The starting design is a helical minibinder of 80 residues, and it has no confidently predicted position on its target, a GNAT family acetyltransferase from Actinomycetes.

Target sequence: MADAVERASTRLGLHKKKLRSSDIDILRESTLMNLNWPGERFTMQDLLDTAEFARYIVMDARRGDYGVVACTSQGQWVGTARVLYLPQQNPGYGFVAPGIGELGVSVQPEARGVGLGTELICDVVEIARVRGDRGVSLSVETGNPARKLYEKLGFVDAGGSTGAMLLEF

Starting design: MSLAEELLEKFESGDYLEAGFGEYFNPDDAVLDYILDFMASIKSEEELEDIISEFKKKYPENLSDSDIEEIRSSFKEMHR

Backbone model:
């Protein structure tokens, strides 16, 4: 097996840094990209106006939310992964239990297929493990090919109708 | 306790340096990064300026004028 492929970010010449709650454009763009995995079904305005989507574009360190972003030397984001601790009263599609954060990952089309998404997922999963979280969850819609990647990484079906999956530590 | 007092106390305790982020930490930007991390919690310009003032008072060498402008710009964009 290639040695973690010498980190895709290194091969692509990308710099990784902390994703901040103030990175509003990245949060909006990455969330819309994920919602549009099967094609352009939603606009940015749909994202901003739909409560079930809009909760994903707010990161709040007071909840423990965090993320990592990979950027070019010119500051253009290429990939990002983040974990949000949305509350039980206002959950995300991947909600499993309080204290289990919900993962989202996005990679620009030009950088897909070379392991960057896996690298970013592993980065944020390791942060959750070191912090003592019980696991990380996510949601994946039926038919989304990303499901196979999540299964390879150890995520298992968490039940329910929302496509929730869980990686327990 | 005001949000500014809460954030300053937490910053001084070092809890924000918790495990997993050592690779991404830049001590020269520690104050800037910290304030930007909590931007979603800041609800008014008055609250923002209180936070800036308290951190500048306590850490004058770690919060430059350009950092302050970045913080203000980020707040404005978030509340547009």

All structures and binding outcomes here are computed, and none has been measured. Each variant is built on the reference, meaning the best design so far, and compared with it.

The first variant changes D to N at position 37, in helix 2. With the starting pose uncertain, D37 has no assignable partner. The predicted effect on binding, judged against the reference, is a reduction. The variant also lacks a reliable pose, so contacts cannot explain the loss.

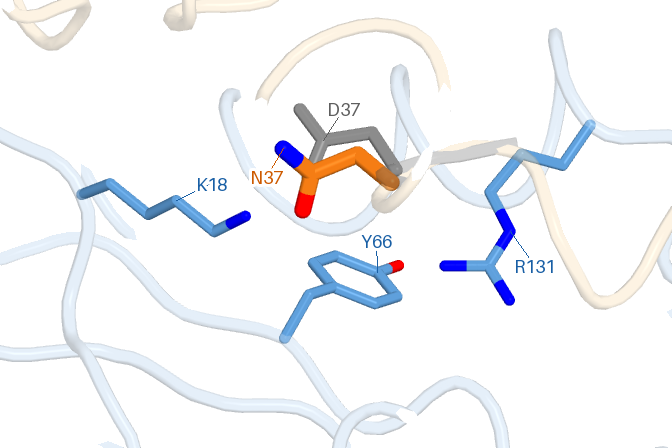
D to N at position 37, with the old binder laid onto the new pose, the old side chain gray, the new one orange, and target residues K18, Y66 and R131 blue. The close-ups each come from a single predicted structure, whose polar contacts are dashed; a bond that most other predictions lack is treated as absent in the text.

The next replacement is M to Y at position 78, in helix 4, where the methionine likewise has no known partner. For this binder, it is predicted to be binding-neutral. Y78 rests against the target's I24, a reasonable match of ring and aliphatic side chain, but the starting design remains the reference.

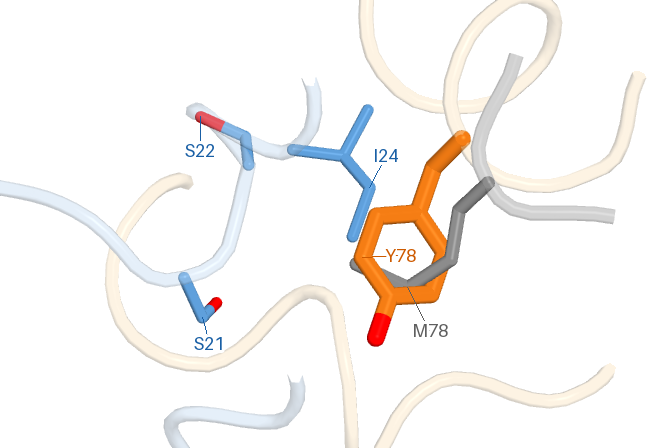
M to Y at position 78, with target residues S21, S22 and I24.

Another variant combines E to T at position 6, in helix 1, with A to I at loop position 19. Neither original residue can be placed on the target. In simulations of the complex, this variant is predicted to bind less favorably than the reference. Its pose is still uncertain, and the cost cannot be divided between the replacements.

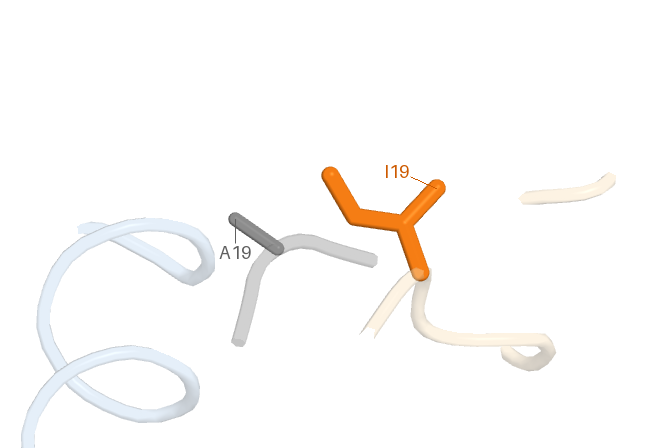
A to I at position 19, with the old binder laid onto the new pose and no target residue near enough to draw.

Back in helix 2, a variant changes F to W at position 38, where the phenylalanine has no defined contacts. The likely effect is that predicted binding gets stronger. W38 lies against the target's A61 and R62. The broader indole ring plausibly covers the alanine and the long arginine side chain well enough to settle the binder in place. This variant becomes the reference.

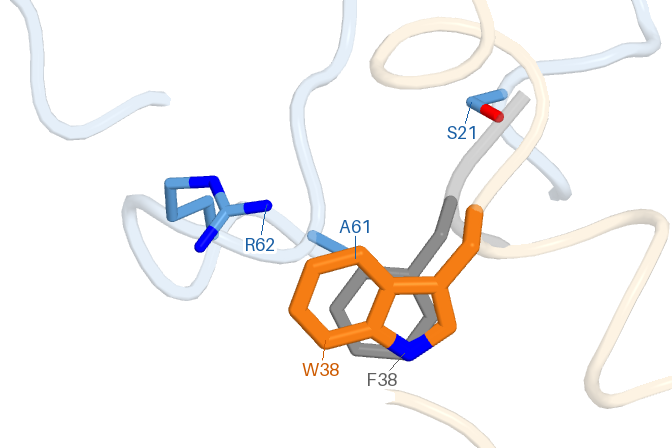
F to W at position 38, with target residues S21, A61 and R62.

A to T at position 19 alters a loop residue that only grazes the target's I127 and V130. The variant is predicted to underperform the reference. T19 packs against V130, but a branched, partly polar side chain may suit this nonpolar spot, or the loop's shape, less well than alanine.

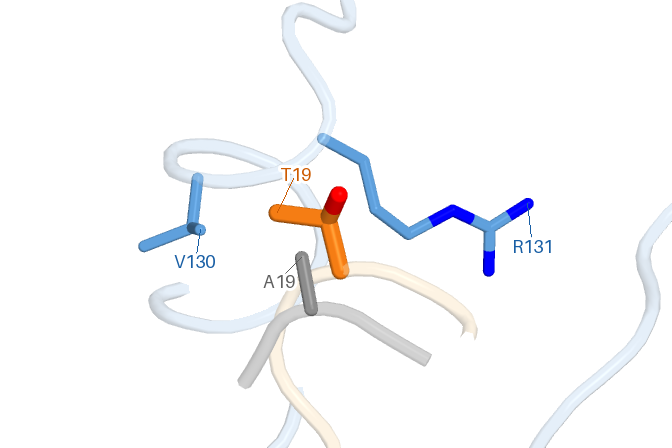
A to T at position 19, with target residues V130 and R131.

K to E at position 10 reverses a charge in helix 1, at a residue with no lasting target contact. The computed effect on binding is a large reduction. The binder no longer has a dependable pose, and no lost contact of the lysine accounts for that.

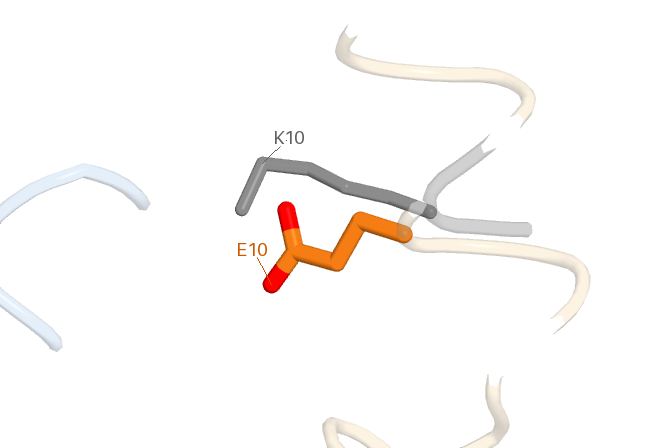
K to E at position 10, with no target residue near enough to draw.

The next variant pairs D to N at position 37 with E to K at position 77, in helix 4. D37 forms a salt bridge with the target's K18 and a backbone hydrogen bond to its S21, while E77 sits near the like-charged target residue D25. For this binder, the pair is predicted to help binding.

N37 gives up the salt bridge but keeps the hydrogen bond. K77 packs on the target's I24 and forms a salt bridge with D25, and the binder's L36 gains a backbone-to-backbone hydrogen bond with target S22. Turning repulsion into attraction is an appealing explanation, but neither replacement is isolated on this reference. Both are carried forward.

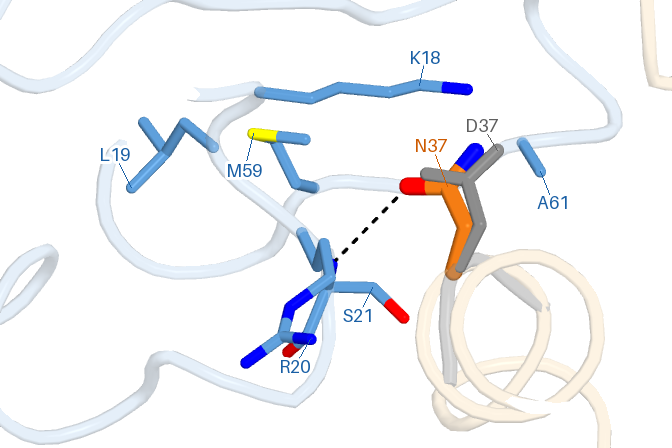
D to N at position 37, with target residues including K18, R20 and S21.

K to E at position 10 is then made on this new reference, where K10 still has no stable partner on the target. In simulations, the variant is predicted to bind far less favorably. The pose again becomes uncertain, which suggests an indirect role for the lysine.

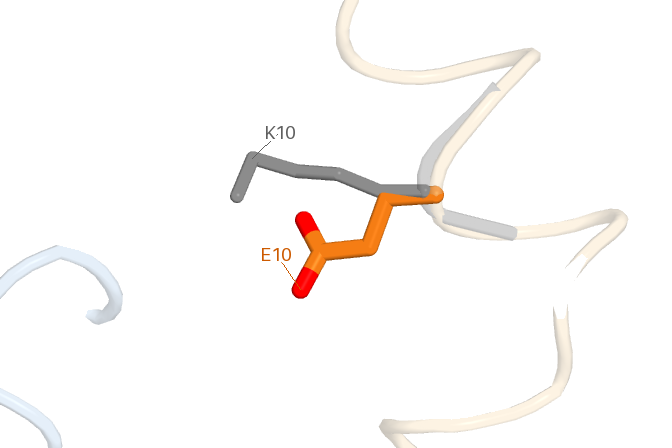
K to E at position 10, with no target residue in drawing range.

A further variant combines K to E at position 10 with F to L at loop position 21. K10 makes no persistent contact, whereas F21 packs on the target's K18, Y66 and I127. The expected effect is that binding gets much weaker.

L21 reaches only I127. The binder also loses the salt bridge from its E18 to target K18, the packing of D33 on target R20, and the backbone hydrogen bond from A40 to target S21, although its E70 gains a salt bridge with R20. Given the earlier results at position 10, the leucine need not be responsible.

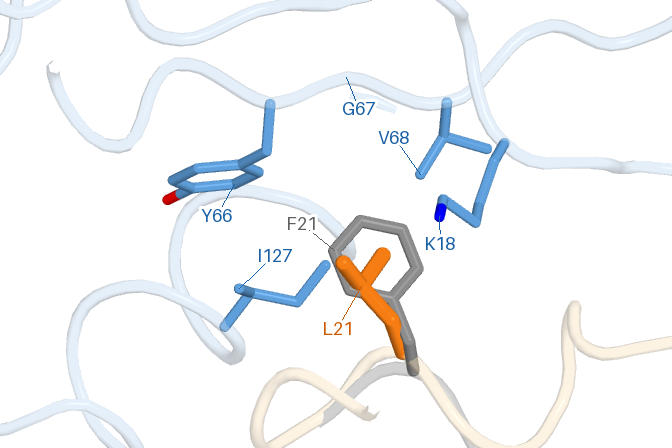
F to L at position 21, with target residues including K18, Y66 and I127.

M to I at position 39 alters a helix 2 residue that packs on the target's S22 and makes a backbone hydrogen bond to its S21. Set against the reference, the variant is expected to fall short. I39 keeps both interactions, but neighboring A40 loses its hydrogen bond to S21. Branching close to the backbone may disturb a fit that flexible methionine allows.

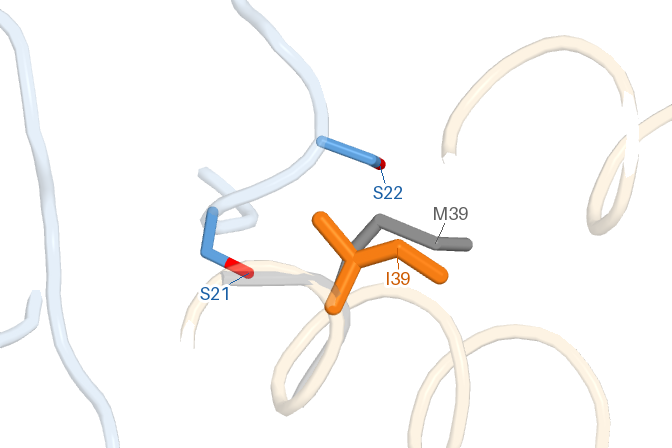
M to I at position 39, with target residues S21 and S22.

M to Y at position 78 returns, now with M78 packed on the target's I24. The predicted effect on binding, judged against the reference, is an improvement. Y78 also packs on I24. In helix 2, M39 gains packing on the target's S21, while L36, N37 and M39 lose backbone hydrogen bonds to it.

The contacts do not clearly explain the gain. Since this replacement is neutral in the starting design, the larger ring may pay off only once the rest of the interface is established. This variant becomes the reference.

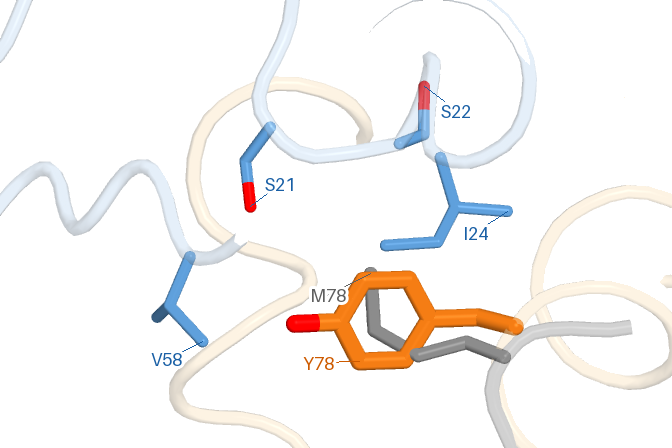
M to Y at position 78, with target residues S21, S22, I24 and V58.

F to L at position 21 is next made alone, on a phenylalanine that touches the target's K18, Y66, V68 and I127. For this binder, it is predicted to be roughly binding-neutral. L21 retains only I127, so a smaller hydrophobic residue seems sufficient. This also points to position 10 as the source of the loss when the two are combined. The reference keeps F21.

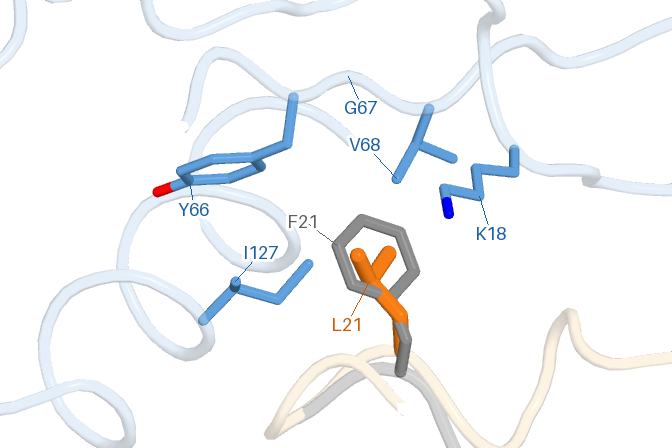
F to L at position 21, with target residues including K18, Y66, V68 and I127.

Another variant changes W to F at position 38 and M to Y at position 39. W38 packs on the target's A61 and R62, and M39 on its S21 and S22. In simulations, this variant is predicted to bind far less favorably than the reference.

F38 still meets A61 and R62, while Y39 packs only on S22. Binder positions 36 to 39 gain backbone hydrogen bonds to S21 and E70 pairs with target R20, but A40 loses its bond to S21 and D33 its packing on R20. Earlier variants favor both tryptophan and methionine here, so either replacement could contribute.

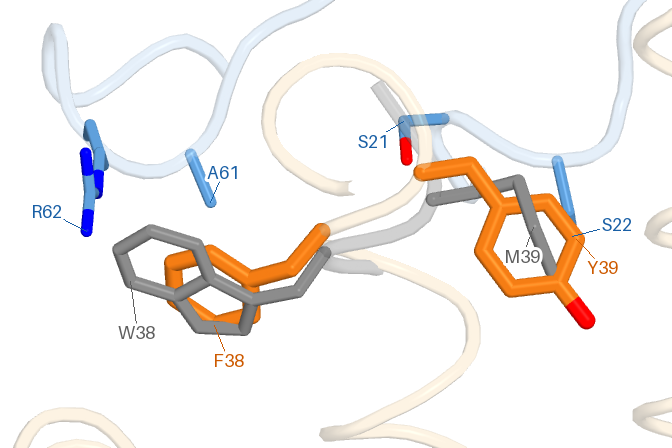
W to F at position 38 and M to Y at position 39, with target residues S21, S22, A61 and R62.

K to E at position 10 is made on the present reference too, where K10 again lacks a steady partner. The expected effect is that binding gets much weaker. E10 has no partner either, yet the binder's E18 loses target K18, M39 loses its packing on target S21, and backbone hydrogen bonding to S21 shifts from A40 to L36, N37 and M39. Extra negative charge on an already acidic binder may disturb its fold or placement.

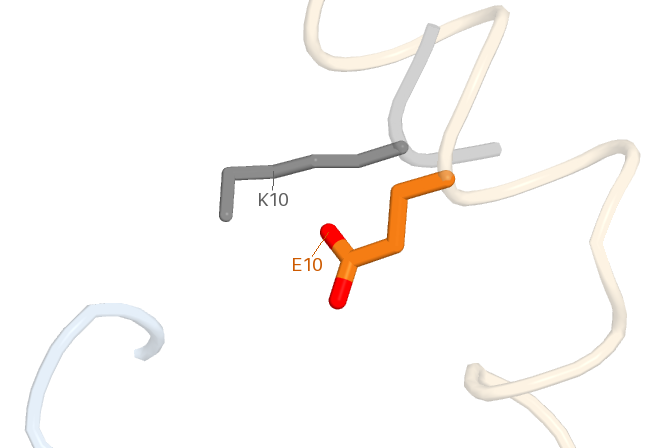
K to E at position 10, with no target residue close enough to show.

The following variant joins K to E at position 10 with D to E at loop position 15. Neither original residue holds a target contact. It is predicted to underperform the reference by a wide margin. Neither glutamate engages the target, and the binder's E18 salt bridge and A40 hydrogen bond disappear again, despite new contacts from L36 and N37. Position 10 could account for this alone.

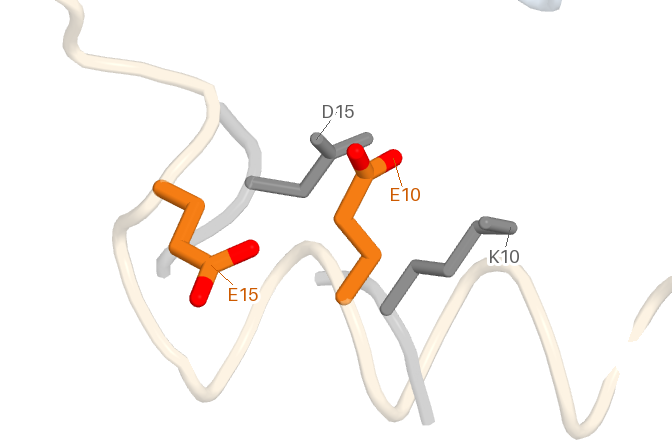
K to E at position 10 and D to E at position 15, with no target residue near enough to draw.

F to I at position 25 alters a loop residue with no consistent target contact. The computed effect on binding is neutral. I25 also stays off the target. The adjacent Y24 gains packing and a backbone-to-backbone hydrogen bond with target K18, and N37 packs on target R20, perhaps offsetting the loss of the binder's E18 salt bridge. The reference is unchanged.

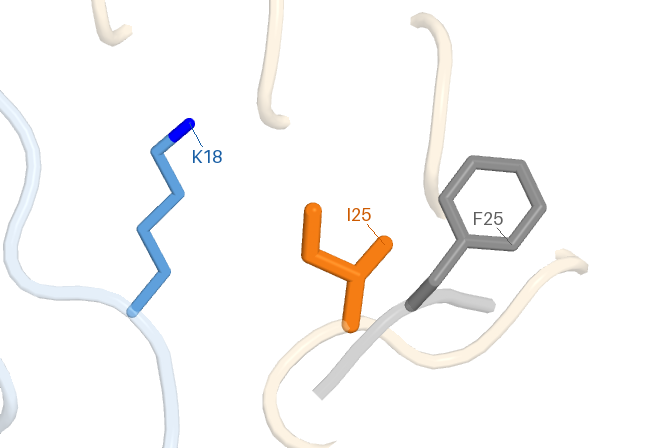
F to I at position 25, with target residue K18.

K to E at position 10 is also combined with A to T at position 19. K10 has no stable contact, and A19 brushes the target's I127 and V130. For this binder, the pair is predicted to hinder binding severely. No reliable pose remains, in keeping with each replacement faring poorly alone.

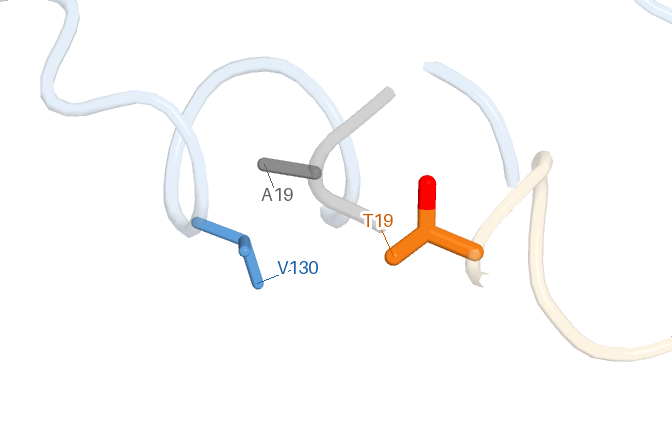
A to T at position 19, with the variant laid onto the earlier design's pose and target residue V130 shown.

The best design overall carries D to N at position 37, F to W at position 38, E to K at position 77 and M to Y at position 78. It has a confidently modelled interface and is predicted to bind far better than the start.

Final design: MSLAEELLEKFESGDYLEAGFGEYFNPDDAVLDYILNWMASIKSEEELEDIISEFKKKYPENLSDSDIEEIRSSFKKYHR

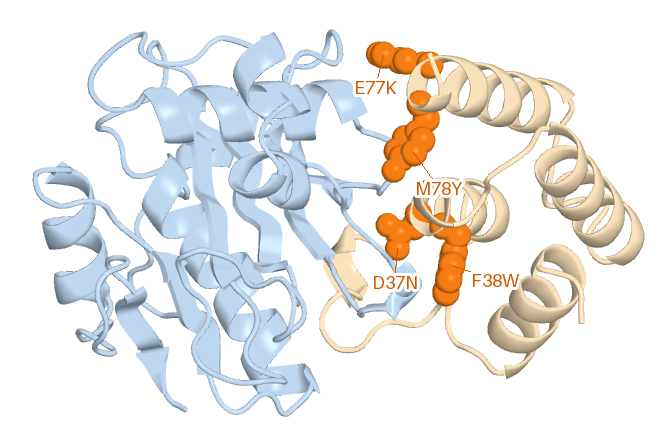
The whole final complex, with the target pale blue, the binder pale orange, and side chains that differ from the start as orange spheres.

The predictions favor a binder that lays helix 2 along the target's R20 to S22, with tryptophan at position 38 against target A61 and R62, methionine at 39, and L36, N37 and A40 hydrogen bonding to the serines. Helix 4 is best served by tyrosine at 78 on target I24 and lysine at 77 opposite target D25, though the lysine's benefit is seen only together with N37. The binder's loop supplies hydrophobic packing, with phenylalanine or leucine at 21 reaching target I127, and Y24 on target K16, K17 and V68. Acidic binder residues E6, E18, E23 and D33 pair with the target's R62, K18, R7 and R20 respectively, although their individual worth is not established.

The predictions argue against branched residues at binder positions 19 and 39, and against phenylalanine at 38 with tyrosine at 39. Most consistently, they argue against glutamate in place of K10, which costs heavily in every variant even though that lysine makes no steady contact with the target.